We start with a nanobody of 121 residues, set against a conserved domain protein from Eubacteriales.

Here is the target: MYFSSEYADVQLWKGKSLLTWKKRATFDNYRAPATAALELIRQHGCDMVIDARNGFEDEKEDVEWGFAFLLPEMAKSGCRKVWFIMNEVNDIAEEMDMWTAEFLKYFEVGKVDDPEKIGD

And here is the starting design: EVQLLESGGGEVQPGGSLRLSCAASGFTVSSYIMHWYRQAPGKQREWVSTIFRSGGTDYASSVKGRFTISRDNAKNTLYLQMSSLRAEDTAVYYCAKVHDWKEEEDDFLYWGQGTLVTVKP

Every structure we discuss is predicted, and every effect comes from a computed assessment of the interface rather than a measurement. Residues are numbered sequentially along each chain, without an antibody scheme.

The binder sits against a target helix that carries D97, T100, A101, L104 and K105. Binder I33 and H35 rest on target A101, while binder V98 and L109 meet target L104. Salt bridges join binder R53 to target D97 and binder D58 to target K105. The framework helps too: its Y37 hydrogen-bonds to the backbone of target L104, and its W47 lies against target K105. The third binding loop, CDR3, also reaches the neighbouring strands, notably through its W101 and F108.

We compare each mutant with the parent, meaning the best design so far.

## V98D

The V98D mutant shows far poorer predicted binding. In the parent, this CDR3 valine touches target L104, one hydrocarbon against another. With aspartate, the binder cannot be placed reliably, so we have no new contacts to read. The likely cost is stripping water from a charge beside a leucine that offers nothing in return.

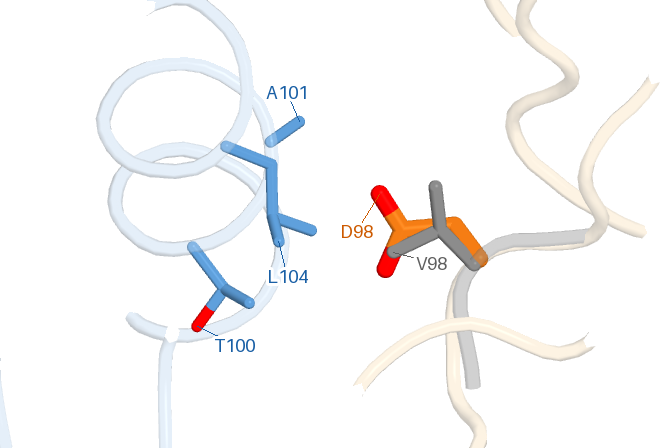
V98D is laid onto the parent's pose, with the old side chain gray, the new one orange, and target T100, A101 and L104 blue. These views use one predicted model apiece and draw its polar contacts as dashes; some don't hold up in repeat predictions, and the text doesn't count them.

## F108T

F108T yields a binder expected to grip the target far less firmly than the parent does. The phenylalanine spans target T100 and L104 on the helix and V109, G110 and K111 on a strand. Threonine gives no dependable arrangement, probably because it is too short and polar to cover that patch.

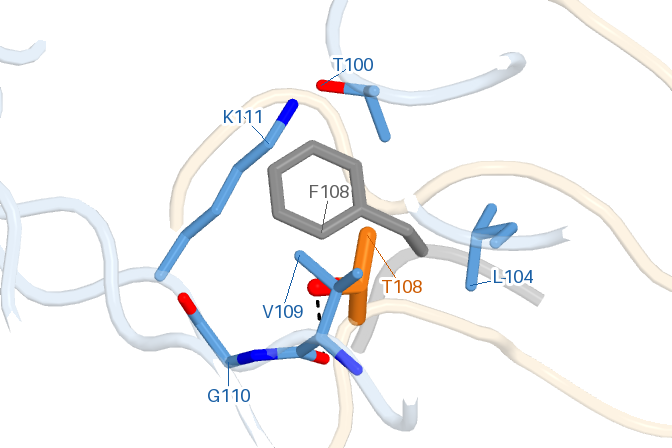
F108T is shown with target T100, L104, V109, G110 and K111.

## H35Y

The binder with H35Y should bind far less avidly than the parent. This CDR1 histidine lies against target A101, and with tyrosine the placement becomes uncertain. An alanine lets its partner come very close to the helix, so we may suspect that the longer ring has no room.

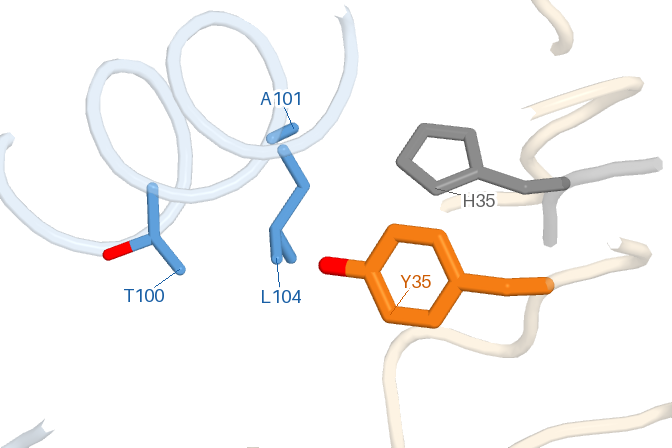
H35Y appears beside target T100, A101 and L104.

## W101L

With W101L, we expect interaction with the target to be strongly disfavoured. Consider what this tryptophan does: it touches target F84, M86, M96, D97 and K111, and hydrogen-bonds to target T100 and the M96 backbone. No convincing complex forms with leucine, which is hydrophobic but presumably lacks the reach, and whose side chain cannot hydrogen-bond.

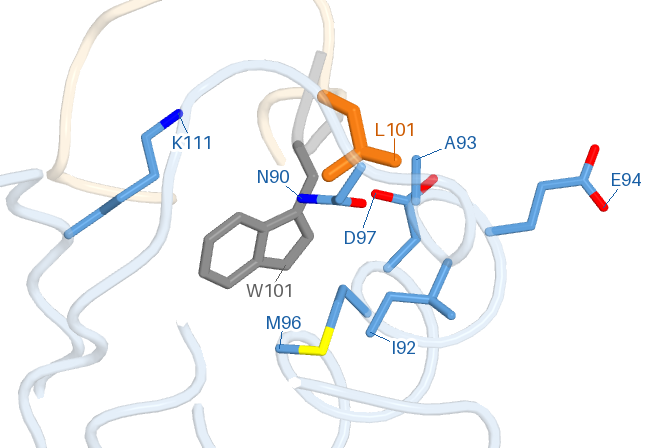
W101L is laid onto the parent's pose near target A93, M96, D97 and K111.

## W101V

The W101V mutant is predicted to associate far less readily than the parent. Valine is smaller still, and again the binder has no settled position. We can infer that much of the space tryptophan fills, against target F84, M86 and M96, would be left empty.

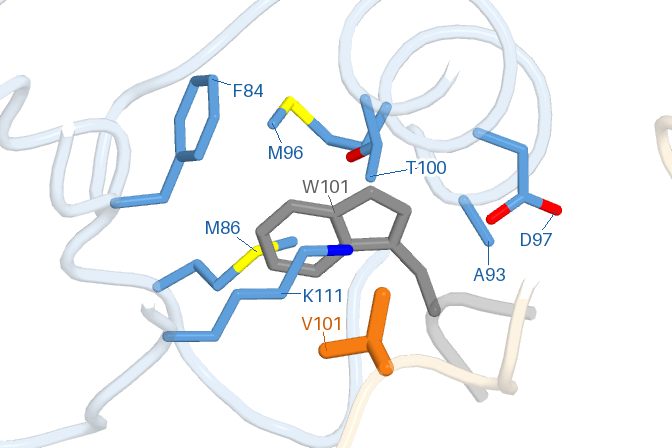
W101V is shown among target F84, M86, M96 and T100.

## E104D

Where E104D is made, computed affinity slips. The mutation keeps the negative charge and shortens this CDR3 side chain by one carbon. Neither version holds a steady contact with the target, so the contacts do not explain the loss.

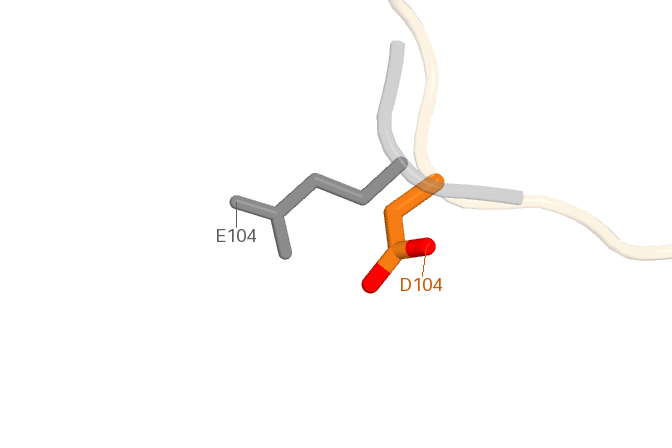
E104D is shown with no target residue near enough to draw.

## F108H

The F108H mutant shows much weaker modelled binding. Histidine keeps a flat ring where phenylalanine covers target L104 and V109, yet it gives no trustworthy pose. A ring alone seems insufficient, and histidine's polar nitrogens probably suit this greasy patch poorly.

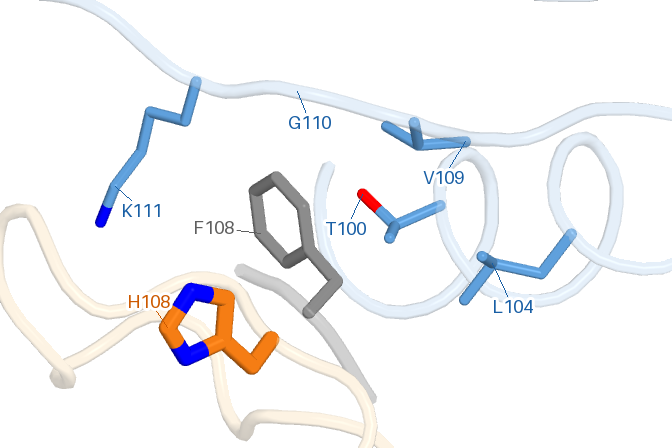
F108H is laid onto the parent's pose beside target T100, L104 and V109.

## W101F

W101F gives a binder predicted to hold the target far less firmly. Even an aromatic replacement leaves the complex ill defined. Taken with leucine and valine, this suggests that the site around target M86, M96 and T100 needs tryptophan's broad double ring, its hydrogen-bond donor, or both.

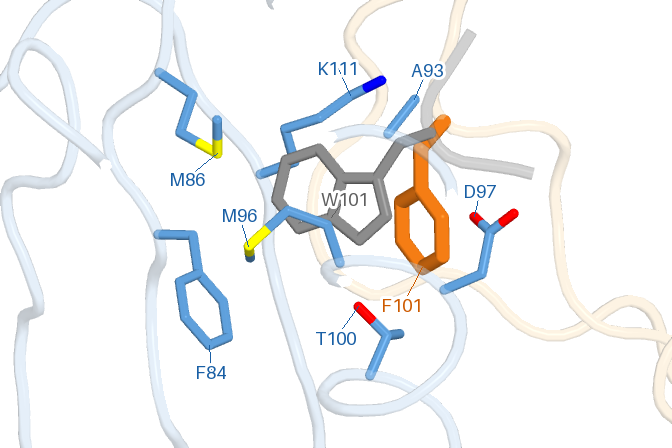
W101F is laid onto the parent's pose among target F84, M86, M96 and T100.

## E105V

With E105V, the binder should bind more avidly than the parent. The CDR3 glutamate only grazes target K111, whereas valine makes a hydrogen bond with it, main chain to main chain. Valine favours an extended backbone, which may help the loop lie along the target strand.

Other contacts move too. Binder I33, F52 and E104 gain contacts with target D97, A101 and V112, respectively, and binder D100 no longer sits near the like charge of target D97. Binder W101 and E103 each lose a backbone hydrogen bond. We carry E105V forward.

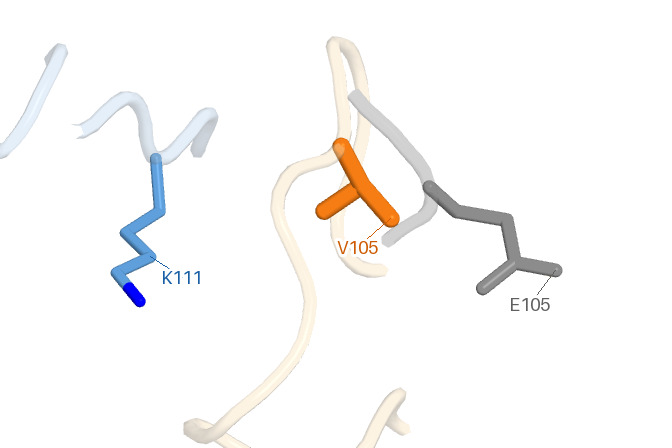
E105V appears beside target K111, with the earlier binder laid onto the mutant's pose.

## F108L

Under F108L, the modelled interaction is favoured. Leucine keeps the contacts with target L104 and V109 and the backbone hydrogen bond to V109, but gives up target T100, G110 and K111. Meanwhile binder I33 reaches target T100. Unlike threonine or histidine, leucine is wholly nonpolar, and its smaller bulk may let the surfaces settle together. The parent now carries E105V and F108L.

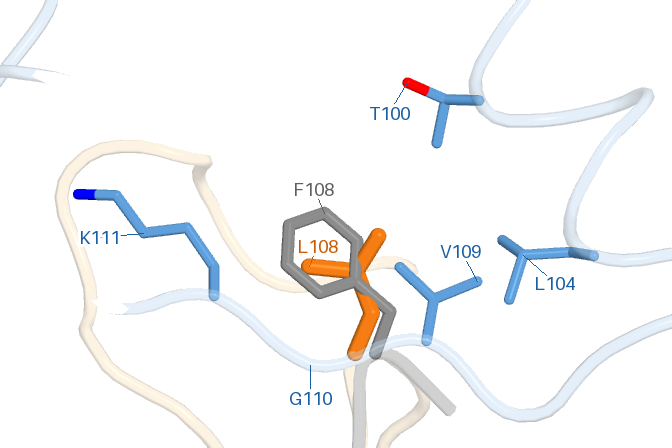
F108L is shown against target T100, L104, V109, G110 and K111.

## R53Y

The R53Y mutant is expected to associate much less readily than this parent. The CDR2 arginine forms a salt bridge with target D97, which the uncharged tyrosine hardly reaches. Binder I33 also leaves target T100, and binder W101 loses its contact with target F84 and its hydrogen bond to T100. The charge pair may therefore steady the packing around it.

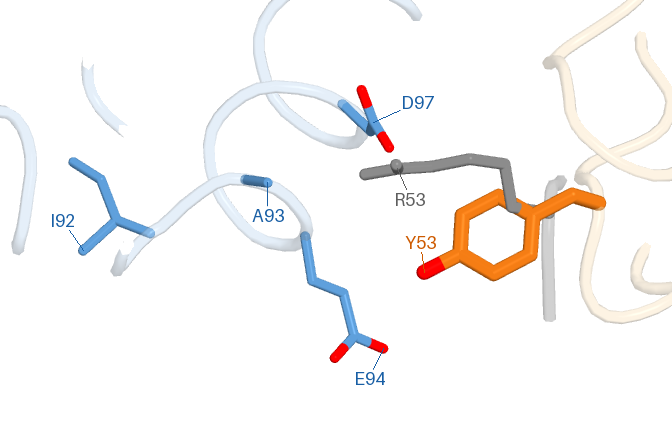
R53Y appears near target I92, A93, E94 and D97.

## L109M

With L109M, predicted affinity falls sharply. The binder's leucine rests on target L104, and methionine leaves us without a reliable complex. Both are hydrophobic, so shape is the likelier issue: a flexible, unbranched chain may replace a compact, branched one poorly.

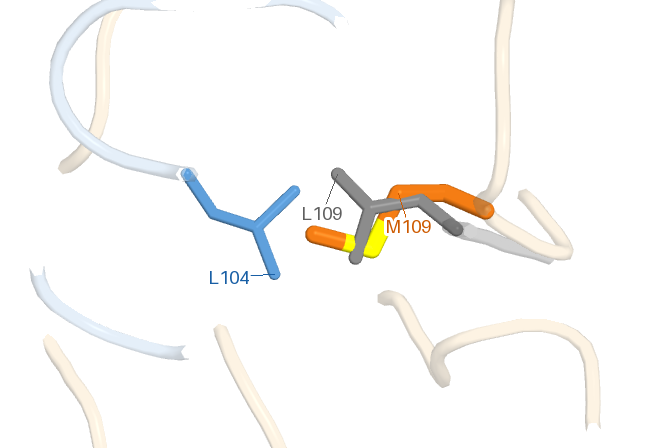
L109M is laid onto the parent's pose next to target L104.

## D106A

The D106A mutant shows poorer computed binding. This CDR3 aspartate lies against target W83 and makes a backbone hydrogen bond to target K81. Alanine keeps the bond but loses the packing, and binder L108 loses touch with target L104. The aspartate side chain plausibly helps seat this stretch of the loop.

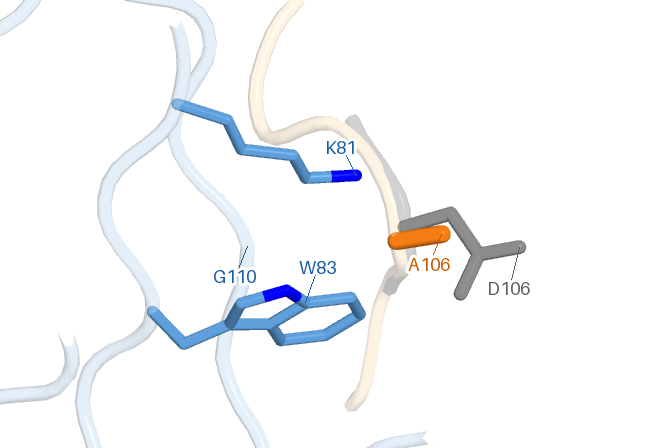
D106A is shown with target K81, W83 and G110.

## V105Y

V105Y yields a binder predicted to grip more firmly than the parent. Tyrosine makes the same main-chain hydrogen bond with target K111 as valine does, and elsewhere binder E104 stops packing against target D113. The contacts offer no clear reason for the gain, though both valine and tyrosine are comfortable in strands. The parent now carries Y105 and L108.

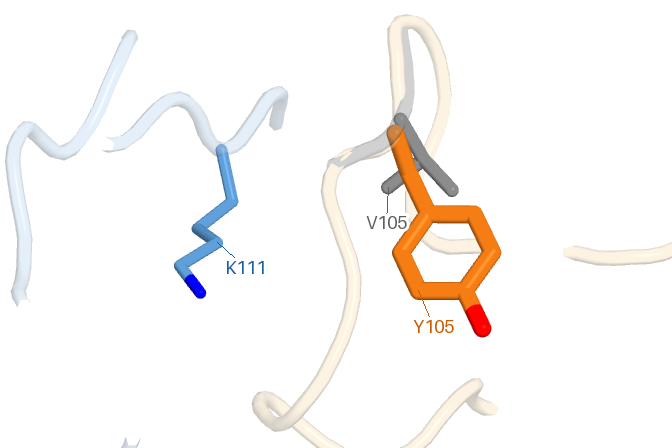
V105Y appears alongside target K111.

## K102S

The binder with K102S should bind less avidly than the parent. The CDR3 lysine only brushes target E88, V89, N90 and K111. Serine adds hydrogen bonds to the backbone of target K111, but the binder shifts. Its W101 trades target F84 for E88, V112 and D113, while its I33 and F52 lose target T100 and D97, respectively. The new bonds apparently fail to repay the disturbed packing.

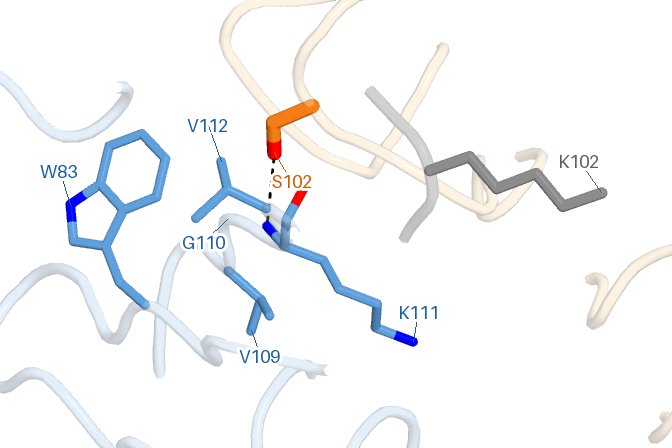
K102S is shown near target W83, K111 and V112, with the earlier binder laid onto the mutant's pose.

## L108W

With L108W, interaction is predicted to be heavily disfavoured. The leucine touches target V109 and pairs with its backbone, whereas tryptophan gives no credible placement. Since phenylalanine can be accommodated here, the double ring probably exceeds the room between helix and strand.

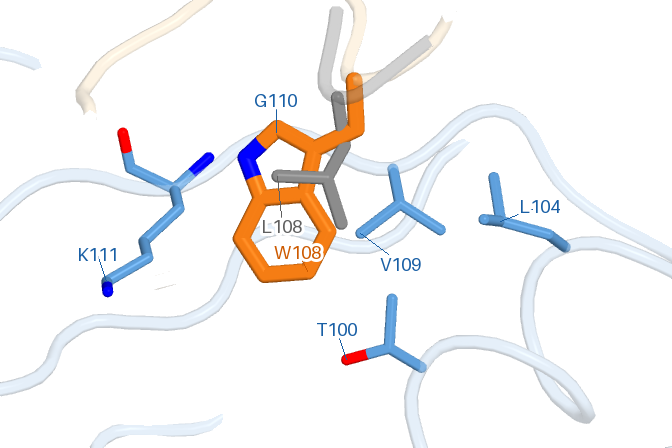
L108W appears among target T100, L104, V109, G110 and K111.

## E103Q

The E103Q mutant is expected to associate about as readily as the parent. Either residue hydrogen-bonds to target K111 through its backbone, so the charge at this CDR3 position seems dispensable. Binder W101 gains a contact with target I92 to no evident benefit, and we keep the parent.

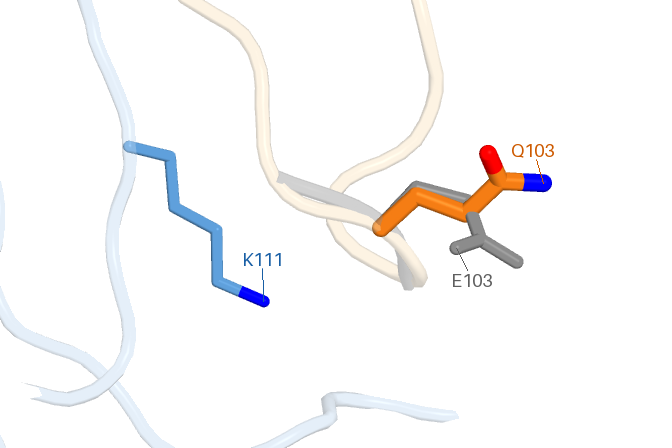
E103Q is shown next to target K111.

## L108I

Where L108I is made, modelled affinity drops. Isoleucine keeps the packing and backbone bond with target V109 and even adds target L104 and G110. However, binder I33 loses target T100, and binder V98 loses target L104. Branching closer to the backbone may win local contacts at the expense of the fit along the helix.

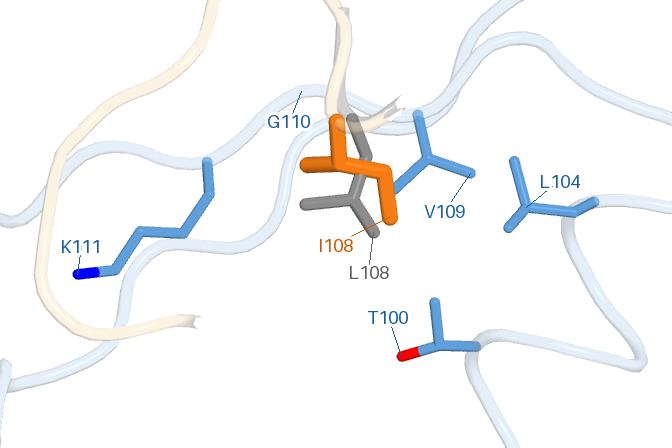
L108I appears with target T100, L104, V109, G110 and K111.

## What this target wants

The best design of the series carries E105Y and F108L, and is predicted to bind far better than the start, with a confidently modelled interface.

Here is its sequence: EVQLLESGGGEVQPGGSLRLSCAASGFTVSSYIMHWYRQAPGKQREWVSTIFRSGGTDYASSVKGRFTISRDNAKNTLYLQMSSLRAEDTAVYYCAKVHDWKEEYDDLLYWGQGTLVTVKP

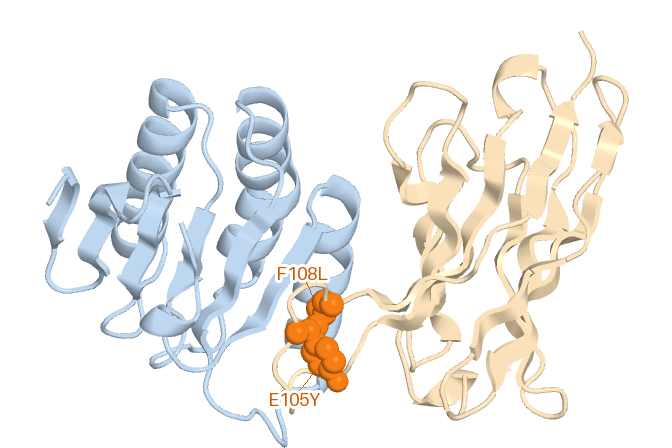
The whole final complex shows the target in pale blue and the binder in pale orange, with binder Y105 and L108 as orange spheres.

So what do the predictions favour? First, closely fitted packing. Binder position 101 wants tryptophan against target F84, M86 and M96, with a hydrogen bond to target T100. Binder V98 and L109 supply branched, nonpolar side chains for target L104, and binder H35 suits the close approach to target A101. At binder position 108, leucine does best, phenylalanine and isoleucine do less well, and polar residues or tryptophan fare far worse.

Second, they favour polar contacts around that packing. Keep binder R53 paired with target D97, and binder D106 against target W83 and K81, the latter a salt bridge in the final design. At binder position 105, choose a residue that supports backbone pairing with target K111, tyrosine being the best of those tried. Glutamate is preferred to aspartate at binder 104, while binder 103 accepts glutamate or glutamine.

Finally, the predictions warn us against putting charge beside target L104, shrinking the central tryptophan, crowding binder positions 35 and 108, or gaining a local contact while loosening the binder's seat on the helix.